This post follows one computational attempt to improve a nanobody (VHH) against UPF0235 protein HOK11_00330 from Alphaproteobacteria. The target chain, possibly one domain of the full protein, reads:

Target: MGVDRPWEVHKDGIRLRLRVTPRARHNAINGILDASAETGGPALKVSVTAPPADGKANAAVLALLAKALHVPKSSLSVIAGAAGRNKLIHIPGDGPTLIPMLEALVDEEAGSTAPKRGNERAKK

The nanobody at the outset was:

Starting design: QVQLVESGGGLVQPGGSLRLSCAASGFTINDYGMYWVRQAPGKGPEWLSHMKSRTGSKKYTDSVKGRFTISRDNAKNTLYLQMNSLKPDDTAVYYCVARRLRGPFKKYWGQGTQVTVSS

Modelled complex:
């Protein structure tokens, strides 16, 4: 079995598994968390600065995904796990159109996993 | 300040070629995932091509694979899209996008450049 993806294609769109870390230092999309009994499959790791309370983390997660996928935030919904760290997100639309954008969320960071050295940083 | 400025669009006949440029300032494009996205009238955005940060690995959507080539010149901090064998269906506004997923998440868009493919 090769690397499974944190998403499944359905007739009405894509279902995306997330593992969410609230109160993080930065908003970020941090690659794949391997499948476990708790998640029921691989999950996309997402961190948000928002606290976990009162739906704030959910709102921040949807905003971050909307930016990353270039879709309206209002089109995204949490369909399972609203109260927990393991969430299932519905992304409406055409699967073949969405897949390349989703692959970029797991593939883009292949060369950038550690802090940079030298003068290429934006701050000193 | 961060800017992405596209250029090279215009009117071209079917079968023709254009080379789009995206000049970046305020950040180093080698550190970002770089993308070309287009939006035709009445359609949603279409992500066409991606160049990974650092390694420069390239990906293309099926509709442009074999006809379009993404490239970058890190010394000029500029991204390119060579578009060959253009079709009327390629008519759209073309945008350059920079995205970094972590450390922290960032996304920047250019203003777009119009490409029109018509007899």

Residues are numbered straight along each chain, not by an antibody scheme. The nanobody's binding loops include Tyr35 in CDR1, the stretch around Lys52 to Lys59 in CDR2, and a CDR3 rich in positive charge, running from Arg99 through Lys107. The starting design had no dependable placement on the target, so none of its residues could be assigned a partner.

Structures and binding effects alike are computed here; they are plausible, but nobody has measured them. Each variant is compared with the reference, meaning the best design so far.

### Leu101Arg

The first substitution replaced a greasy CDR3 side chain with a long, positively charged one. With the starting design as the reference, Leu101 had no reliable contacts to describe.

Relative to the reference, Leu101Arg was predicted to make the nanobody a poorer binder of the target. The variant had no trustworthy placement either, so contacts cannot explain the result. The starting design stayed the reference.

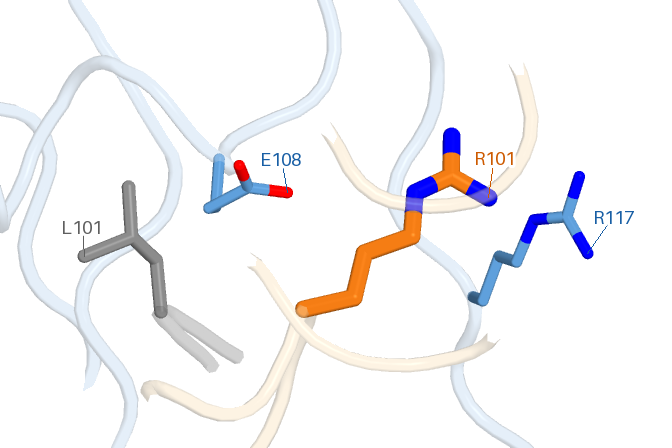
Leu101Arg, with the earlier nanobody laid onto the new pose and the target's Glu108 and Arg117 drawn; old side chain gray, new one orange, target residues blue. Only one of the repeated predictions is pictured each time, with dashes for its possible hydrogen bonds; the text goes by what most predictions agree on, which may be fewer bonds.

### Ser53Asn

This substitution in CDR2 exchanged a small hydroxyl side chain for a longer one ending in an amide. Ser53 had no defined partner beforehand.

Against the target, the Asn53 form was predicted to perform far better than the reference. Asn53 now lay against the target's Glu108 and Glu109, and its side chain hydrogen-bonded to the backbone of Glu109. The likely reason is that the longer, polar amide could reach and satisfy a polar stretch of the target that serine could not. Ser53Asn was carried forward.

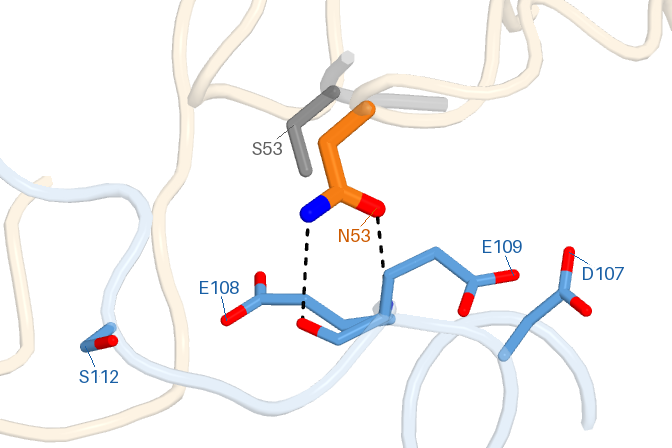
Ser53Asn, with the target's Asp107, Glu108, Glu109 and Ser112.

### Tyr35Phe with Arg99Tyr

Two substitutions came together. In CDR1, Tyr35, which made only slight contact with the target's Ala104, lost its hydroxyl to become phenylalanine. In CDR3, Arg99, whose side chain hydrogen-bonded to the backbone of the target's Ala68 and Ala104, became tyrosine.

The computed verdict on the pair was improved binding. The pose shifted: Phe35 settled against the target's Pro100, Met101 and Ala104, while Tyr99 only lightly met Ala104. The nanobody's Trp47 reached Pro100 and Met101, and its His50 reached Ala104. There was a cost, since Lys52 lost salt bridges to Asp107 and Glu109, and Asn53 lost its hydrogen bond. A plausible reading is that more aromatic surface suited this nonpolar patch, though the pair cannot be split into separate contributions. Both substitutions joined the reference.

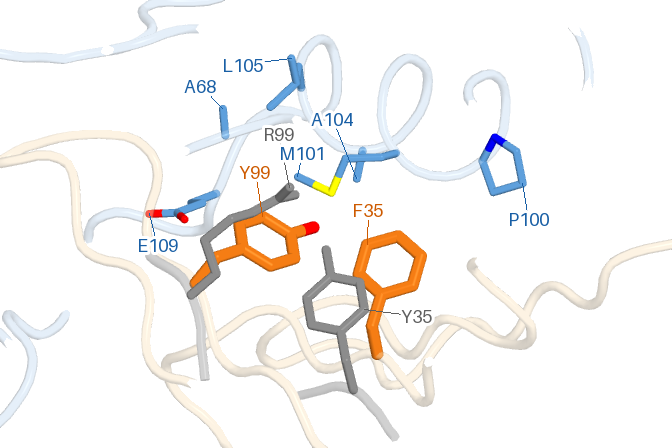
Tyr35Phe and Arg99Tyr, with the target's Ala68, Pro100, Met101, Ala104, Leu105 and Glu109.

### Thr55Ser

Back in CDR2, threonine gave way to serine, which keeps the hydroxyl but drops a methyl group. Thr55 had no lasting contact with the target.

Predicted binding strength for the Thr55Ser variant was higher than for the reference. Ser55 hydrogen-bonded to the target's Glu109 through both its backbone and its side chain. The pose moved again: Lys52 formed a salt bridge with Asp107, Lys59 formed one with Glu103, and Asn53 regained its hydrogen bond to the backbone of Glu109. The smaller side chain may have allowed a closer approach. Thr55Ser was kept, making this the new reference.

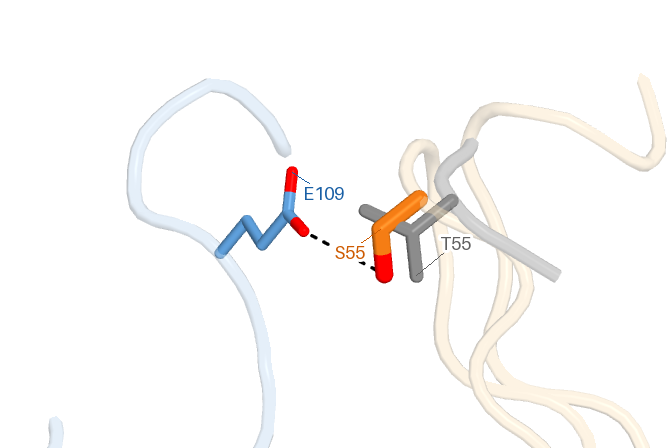
Thr55Ser, with the target's Glu109.

### Leu101Arg with Lys106Glu

The new reference gave Leu101 a well-defined setting. It lay against the target's Ile29, Leu105 and Glu108, while its backbone hydrogen-bonded to the backbone of Ile29 and to Glu108. This variant made it arginine and also turned Lys106, which had no lasting target contact, into glutamate.

With both substitutions present, the nanobody's hold on the target was predicted to loosen greatly. Arg101 kept the backbone bonds and added side-chain hydrogen bonds to the backbone of Leu105 and Glu108, but no longer rested against Leu105. Glu106 still touched nothing. Elsewhere, Trp47 lost His70, Lys59 lost its salt bridge with Glu103, and Arg102 lost its packing against Asn30. Placing charge where a greasy side chain had been is a possible cause, but the pair leaves the blame unassigned. The reference was unchanged.

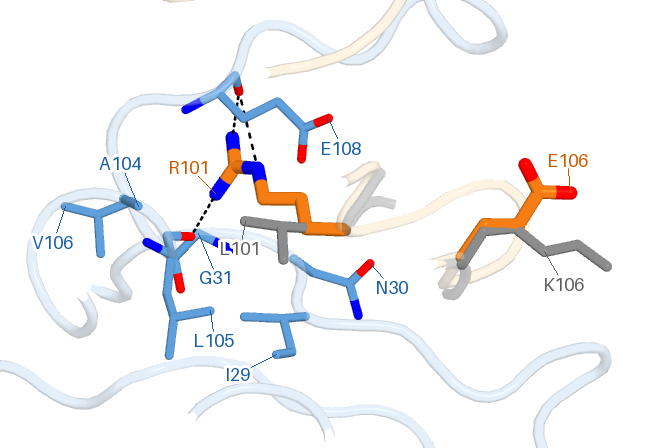
Leu101Arg and Lys106Glu, with the target's Ile29, Asn30, Gly31, Ala104, Leu105, Val106 and Glu108.

### Leu101Arg on its own

Here the arginine was tried without the change at Lys106, replacing the same Leu101 contacts with Ile29, Leu105 and Glu108.

The computed assessment was of binding to the target, and this variant was expected to bind much less strongly than the reference. That happened although Arg101 kept its neighbours and gained a salt bridge with Glu108. Lys59 lost its salt bridge with Glu103, and Lys52 exchanged its salt bridge with Asp107 for a hydrogen bond to that residue's backbone. Arginine alone was therefore enough for a large predicted loss; the extra polar contacts perhaps did not repay burying a charge among nonpolar neighbours. The reference stood.

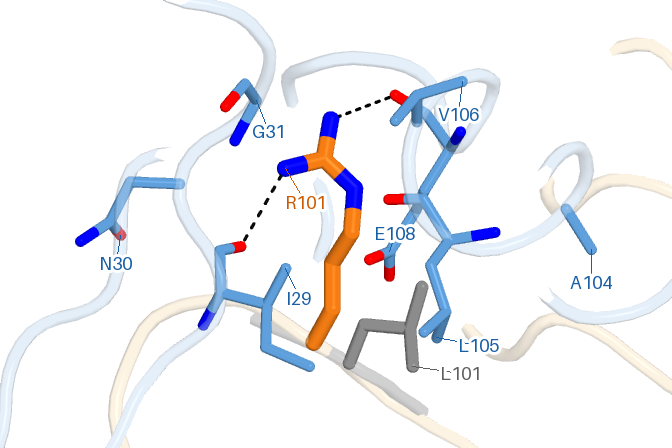
Leu101Arg, with the target's Ile29, Asn30, Gly31, Ala104, Leu105, Val106 and Glu108.

### Leu101Arg with Phe105Tyr

Arginine at 101 was next combined with a second CDR3 substitution. Phe105 lay against the target's Ile29, Leu64, Lys67 and Ala68, and its backbone paired with that of Asn27. Tyrosine keeps the ring and adds a hydroxyl.

Relative to the reference, the pair was predicted to make the nanobody a far poorer binder of the target. Neither new residue had a placement worth interpreting, so the contacts do not say why. The reference was retained.

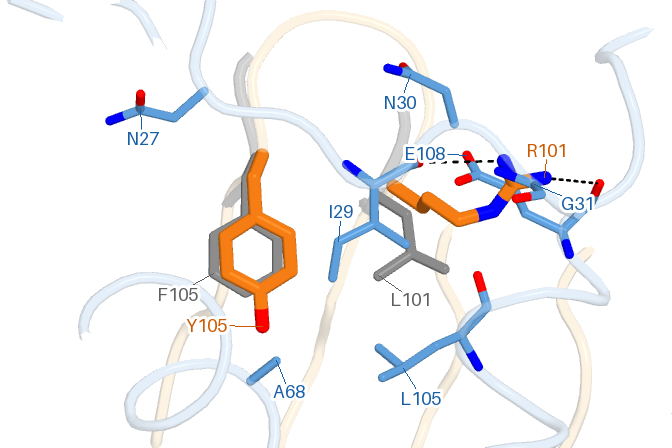
Leu101Arg and Phe105Tyr, with the target's Asn27, Ile29, Asn30, Gly31, Ala68, Leu105 and Glu108.

### Phe105Tyr on its own

This variant isolated the tyrosine, leaving Leu101 in place. The contacts at stake were those of Phe105 with Ile29, Leu64, Lys67 and Ala68.

Against the target, the Tyr105 form was predicted to perform far worse than the reference. Tyr105 held on to Leu64, Lys67, Ala68 and the backbone pairing with Asn27, but gave up Ile29. Ser55 also lost its backbone hydrogen bond to Glu109. The added hydroxyl probably sat poorly in a largely nonpolar setting. The reference did not change.

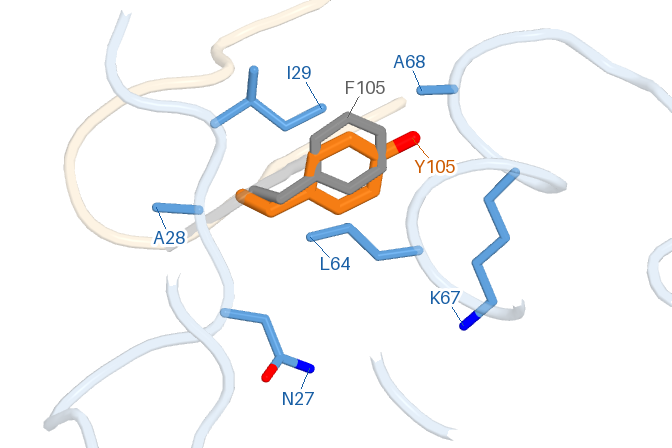
Phe105Tyr, with the target's Asn27, Ala28, Ile29, Leu64, Lys67 and Ala68.

### Lys52Leu

In CDR2, Lys52 lay against the target's Asp107 and Glu109 and formed a salt bridge with Asp107. Leucine is greasy and uncharged.

The computed verdict on Lys52Leu was strongly reduced binding. Leu52 had no dependable placement. Losing a positive charge that faced two acidic residues is the likely reason. Lys52 remained in the reference.

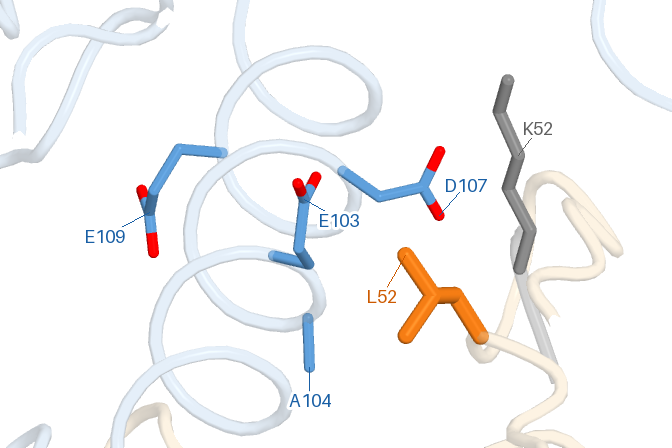
Lys52Leu, with the target's Glu103, Ala104, Asp107 and Glu109.

### Pro104Thr

Pro104, in CDR3, rested against the target's His26. Threonine replaces its rigid ring with a more flexible, polar residue.

Predicted binding strength for the Pro104Thr variant was far lower than for the reference. No clear pose emerged, so the cause stays open, though a less rigid loop is one possibility. Proline stayed.

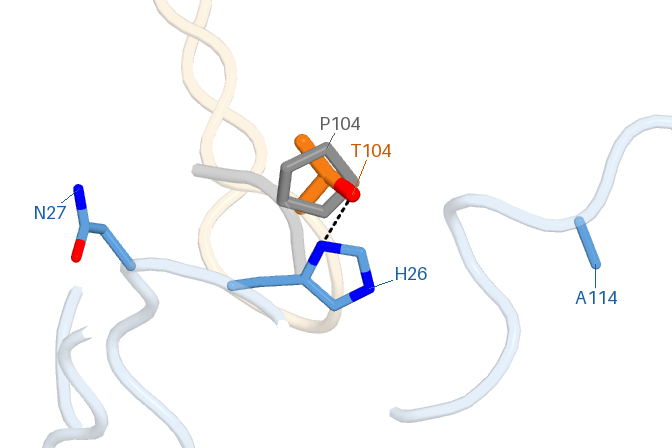
Pro104Thr, with the target's His26, Asn27 and Ala114.

### Phe35Leu with Leu101His

One substitution swapped Phe35, which lay against Pro100, Met101 and Ala104, for the smaller, non-aromatic leucine. The other put histidine in place of Leu101, with its contacts to Ile29, Leu105 and Glu108.

With both present, the nanobody's hold on the target was predicted to loosen. Leu35 made no lasting contact. His101 kept its backbone bonds and Leu105, and its side chain hydrogen-bonded to the backbone of Ala104, but it no longer lay against Ile29 or Glu108. Lys59 lost its salt bridge with Glu103. Less nonpolar contact fits the result, without showing which change mattered more. Neither was adopted.

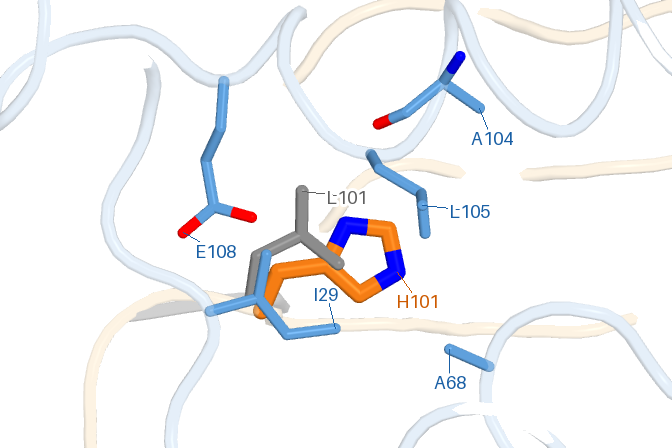
Leu101His, from the variant that also carries Phe35Leu, with the target's Ile29, Ala68, Ala104, Leu105 and Glu108.

### Asn30Gly

Asn30, in CDR1, had no lasting contact with the target. Glycine removes its side chain altogether.

The computed assessment was of binding to the target, and the Asn30Gly variant was expected to bind less strongly than the reference. Gly30 touched nothing either. Further away, Lys59 lost its salt bridge with Glu103 and Leu101 its backbone hydrogen bond to Glu108, while Tyr99 and Leu101 gained Ala110. Nothing at position 30 itself explains the drop. Asparagine was kept.

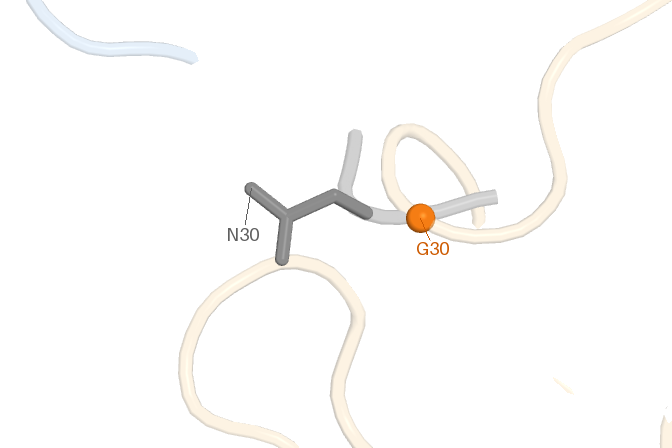
Asn30Gly, where no target residue is close enough to be drawn.

### Leu101Glu with Gly103Ser

This pair put a negative charge at 101, in place of leucine's contacts with Ile29, Leu105 and Glu108. It also gave a side chain to Gly103, which lightly touched the target's His26, Asn27, Ala28 and Asn30.

Relative to the reference, the pair was predicted to make the nanobody a far poorer binder of the target. Neither new residue had a reliable position. A charge replacing a greasy side chain may again have counted against it, but the share due to Gly103Ser is unknown. The reference held its place.

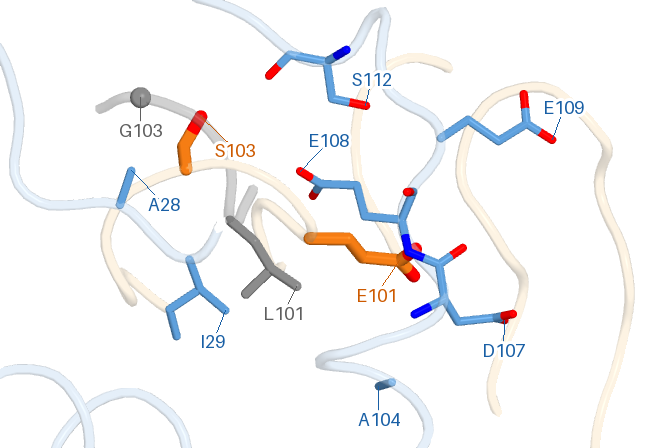
Leu101Glu and Gly103Ser, laid onto the earlier design's pose, with the target's Ala28, Ile29, Ala104, Asp107, Glu108, Glu109 and Ser112.

### Phe105Pro

Phe105, with its contacts to Ile29, Leu64, Lys67 and Ala68 and its backbone pairing with Asn27, was changed to proline, which has no aromatic ring.

Against the target, the Pro105 form was predicted to perform far worse than the reference. Only Leu64 and Ala68 remained as neighbours, and the backbone pairing disappeared. Phe35 also lost Met101, and Lys52 its salt bridge with Asp107. The smaller nonpolar surface is a likely contributor. Phenylalanine was retained.

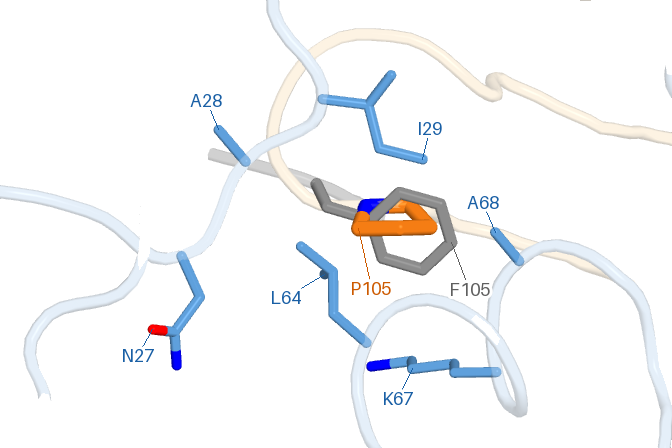
Phe105Pro, with the target's Asn27, Ala28, Ile29, Leu64, Lys67 and Ala68.

### Arg100Phe

Arg100, in CDR3, made slight contact with the target's Glu108, Thr113 and Pro115. Phenylalanine trades its charge for an aromatic ring.

The computed verdict on Arg100Phe was strongly reduced binding. Phe100 actually gained contact, lying against Ser112, Thr113 and Ala114, but Lys52 lost its salt bridge with Asp107 and Asn53 its packing against Glu108. Removing positive charge near an acidic stretch may be part of the reason. Arginine stayed.

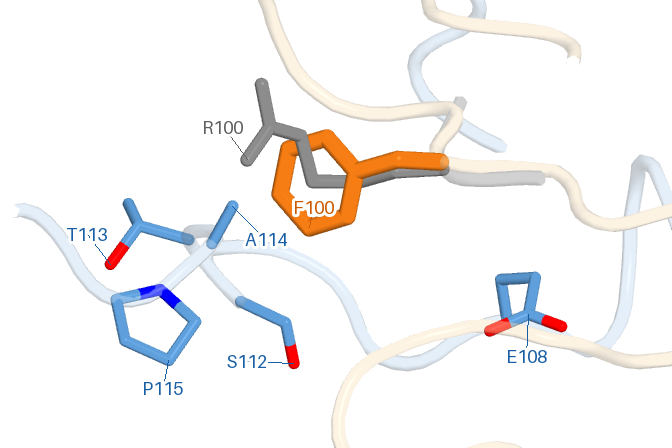
Arg100Phe, with the target's Glu108, Ser112, Thr113, Ala114 and Pro115.

### What this target wants from a binder

The best design overall was the Thr55Ser variant, which also carries Ser53Asn, Tyr35Phe and Arg99Tyr. It was predicted to bind far better than the starting nanobody, with a well-defined pose.

Final design: QVQLVESGGGLVQPGGSLRLSCAASGFTINDYGMFWVRQAPGKGPEWLSHMKNRSGSKKYTDSVKGRFTISRDNAKNTLYLQMNSLKPDDTAVYYCVAYRLRGPFKKYWGQGTQVTVSS

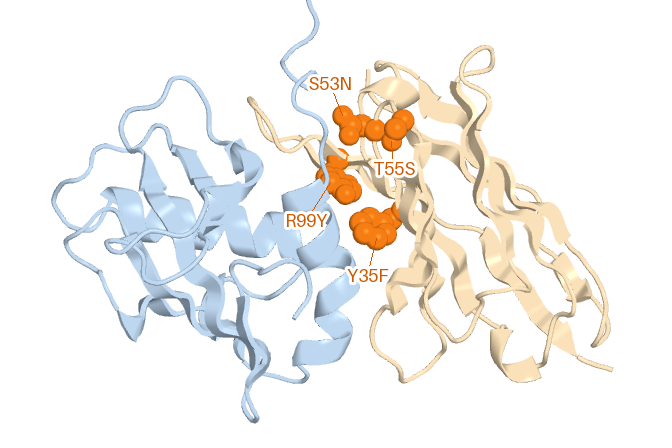
The whole final complex, target pale blue and nanobody pale orange, with side chains that differ from the starting design as orange spheres.

The predictions favor matching two kinds of surface. The target's acidic stretch, Glu103 and Asp107 to Glu109, calls for positive charge and small polar groups: Lys52 in particular, with Asn53 and Ser55 beside it. Lys59 pairs with Glu103 in the model but was never substituted. Arg100 also seems worth keeping, despite its slight contact.

The nonpolar patches call for greasy or aromatic side chains. Phe105 is the clearest case, since both an added hydroxyl and a switch to proline were predicted to cost a great deal. Leucine is favored at 101: arginine alone was predicted to be harmful, while histidine and glutamate fared poorly only in pairs, so their own effects are less certain. Phe35 looks well suited to Pro100, Met101 and Ala104, but it too was tested only alongside other changes, as was Tyr99.

The predictions advise against putting charge at 101, removing it at 52 or 100, or replacing Pro104 with threonine. They also favor keeping Asn30, though it touches nothing. New contacts alone are a poor guide: Arg101 and Phe100 both gained some, and both were predicted to weaken binding.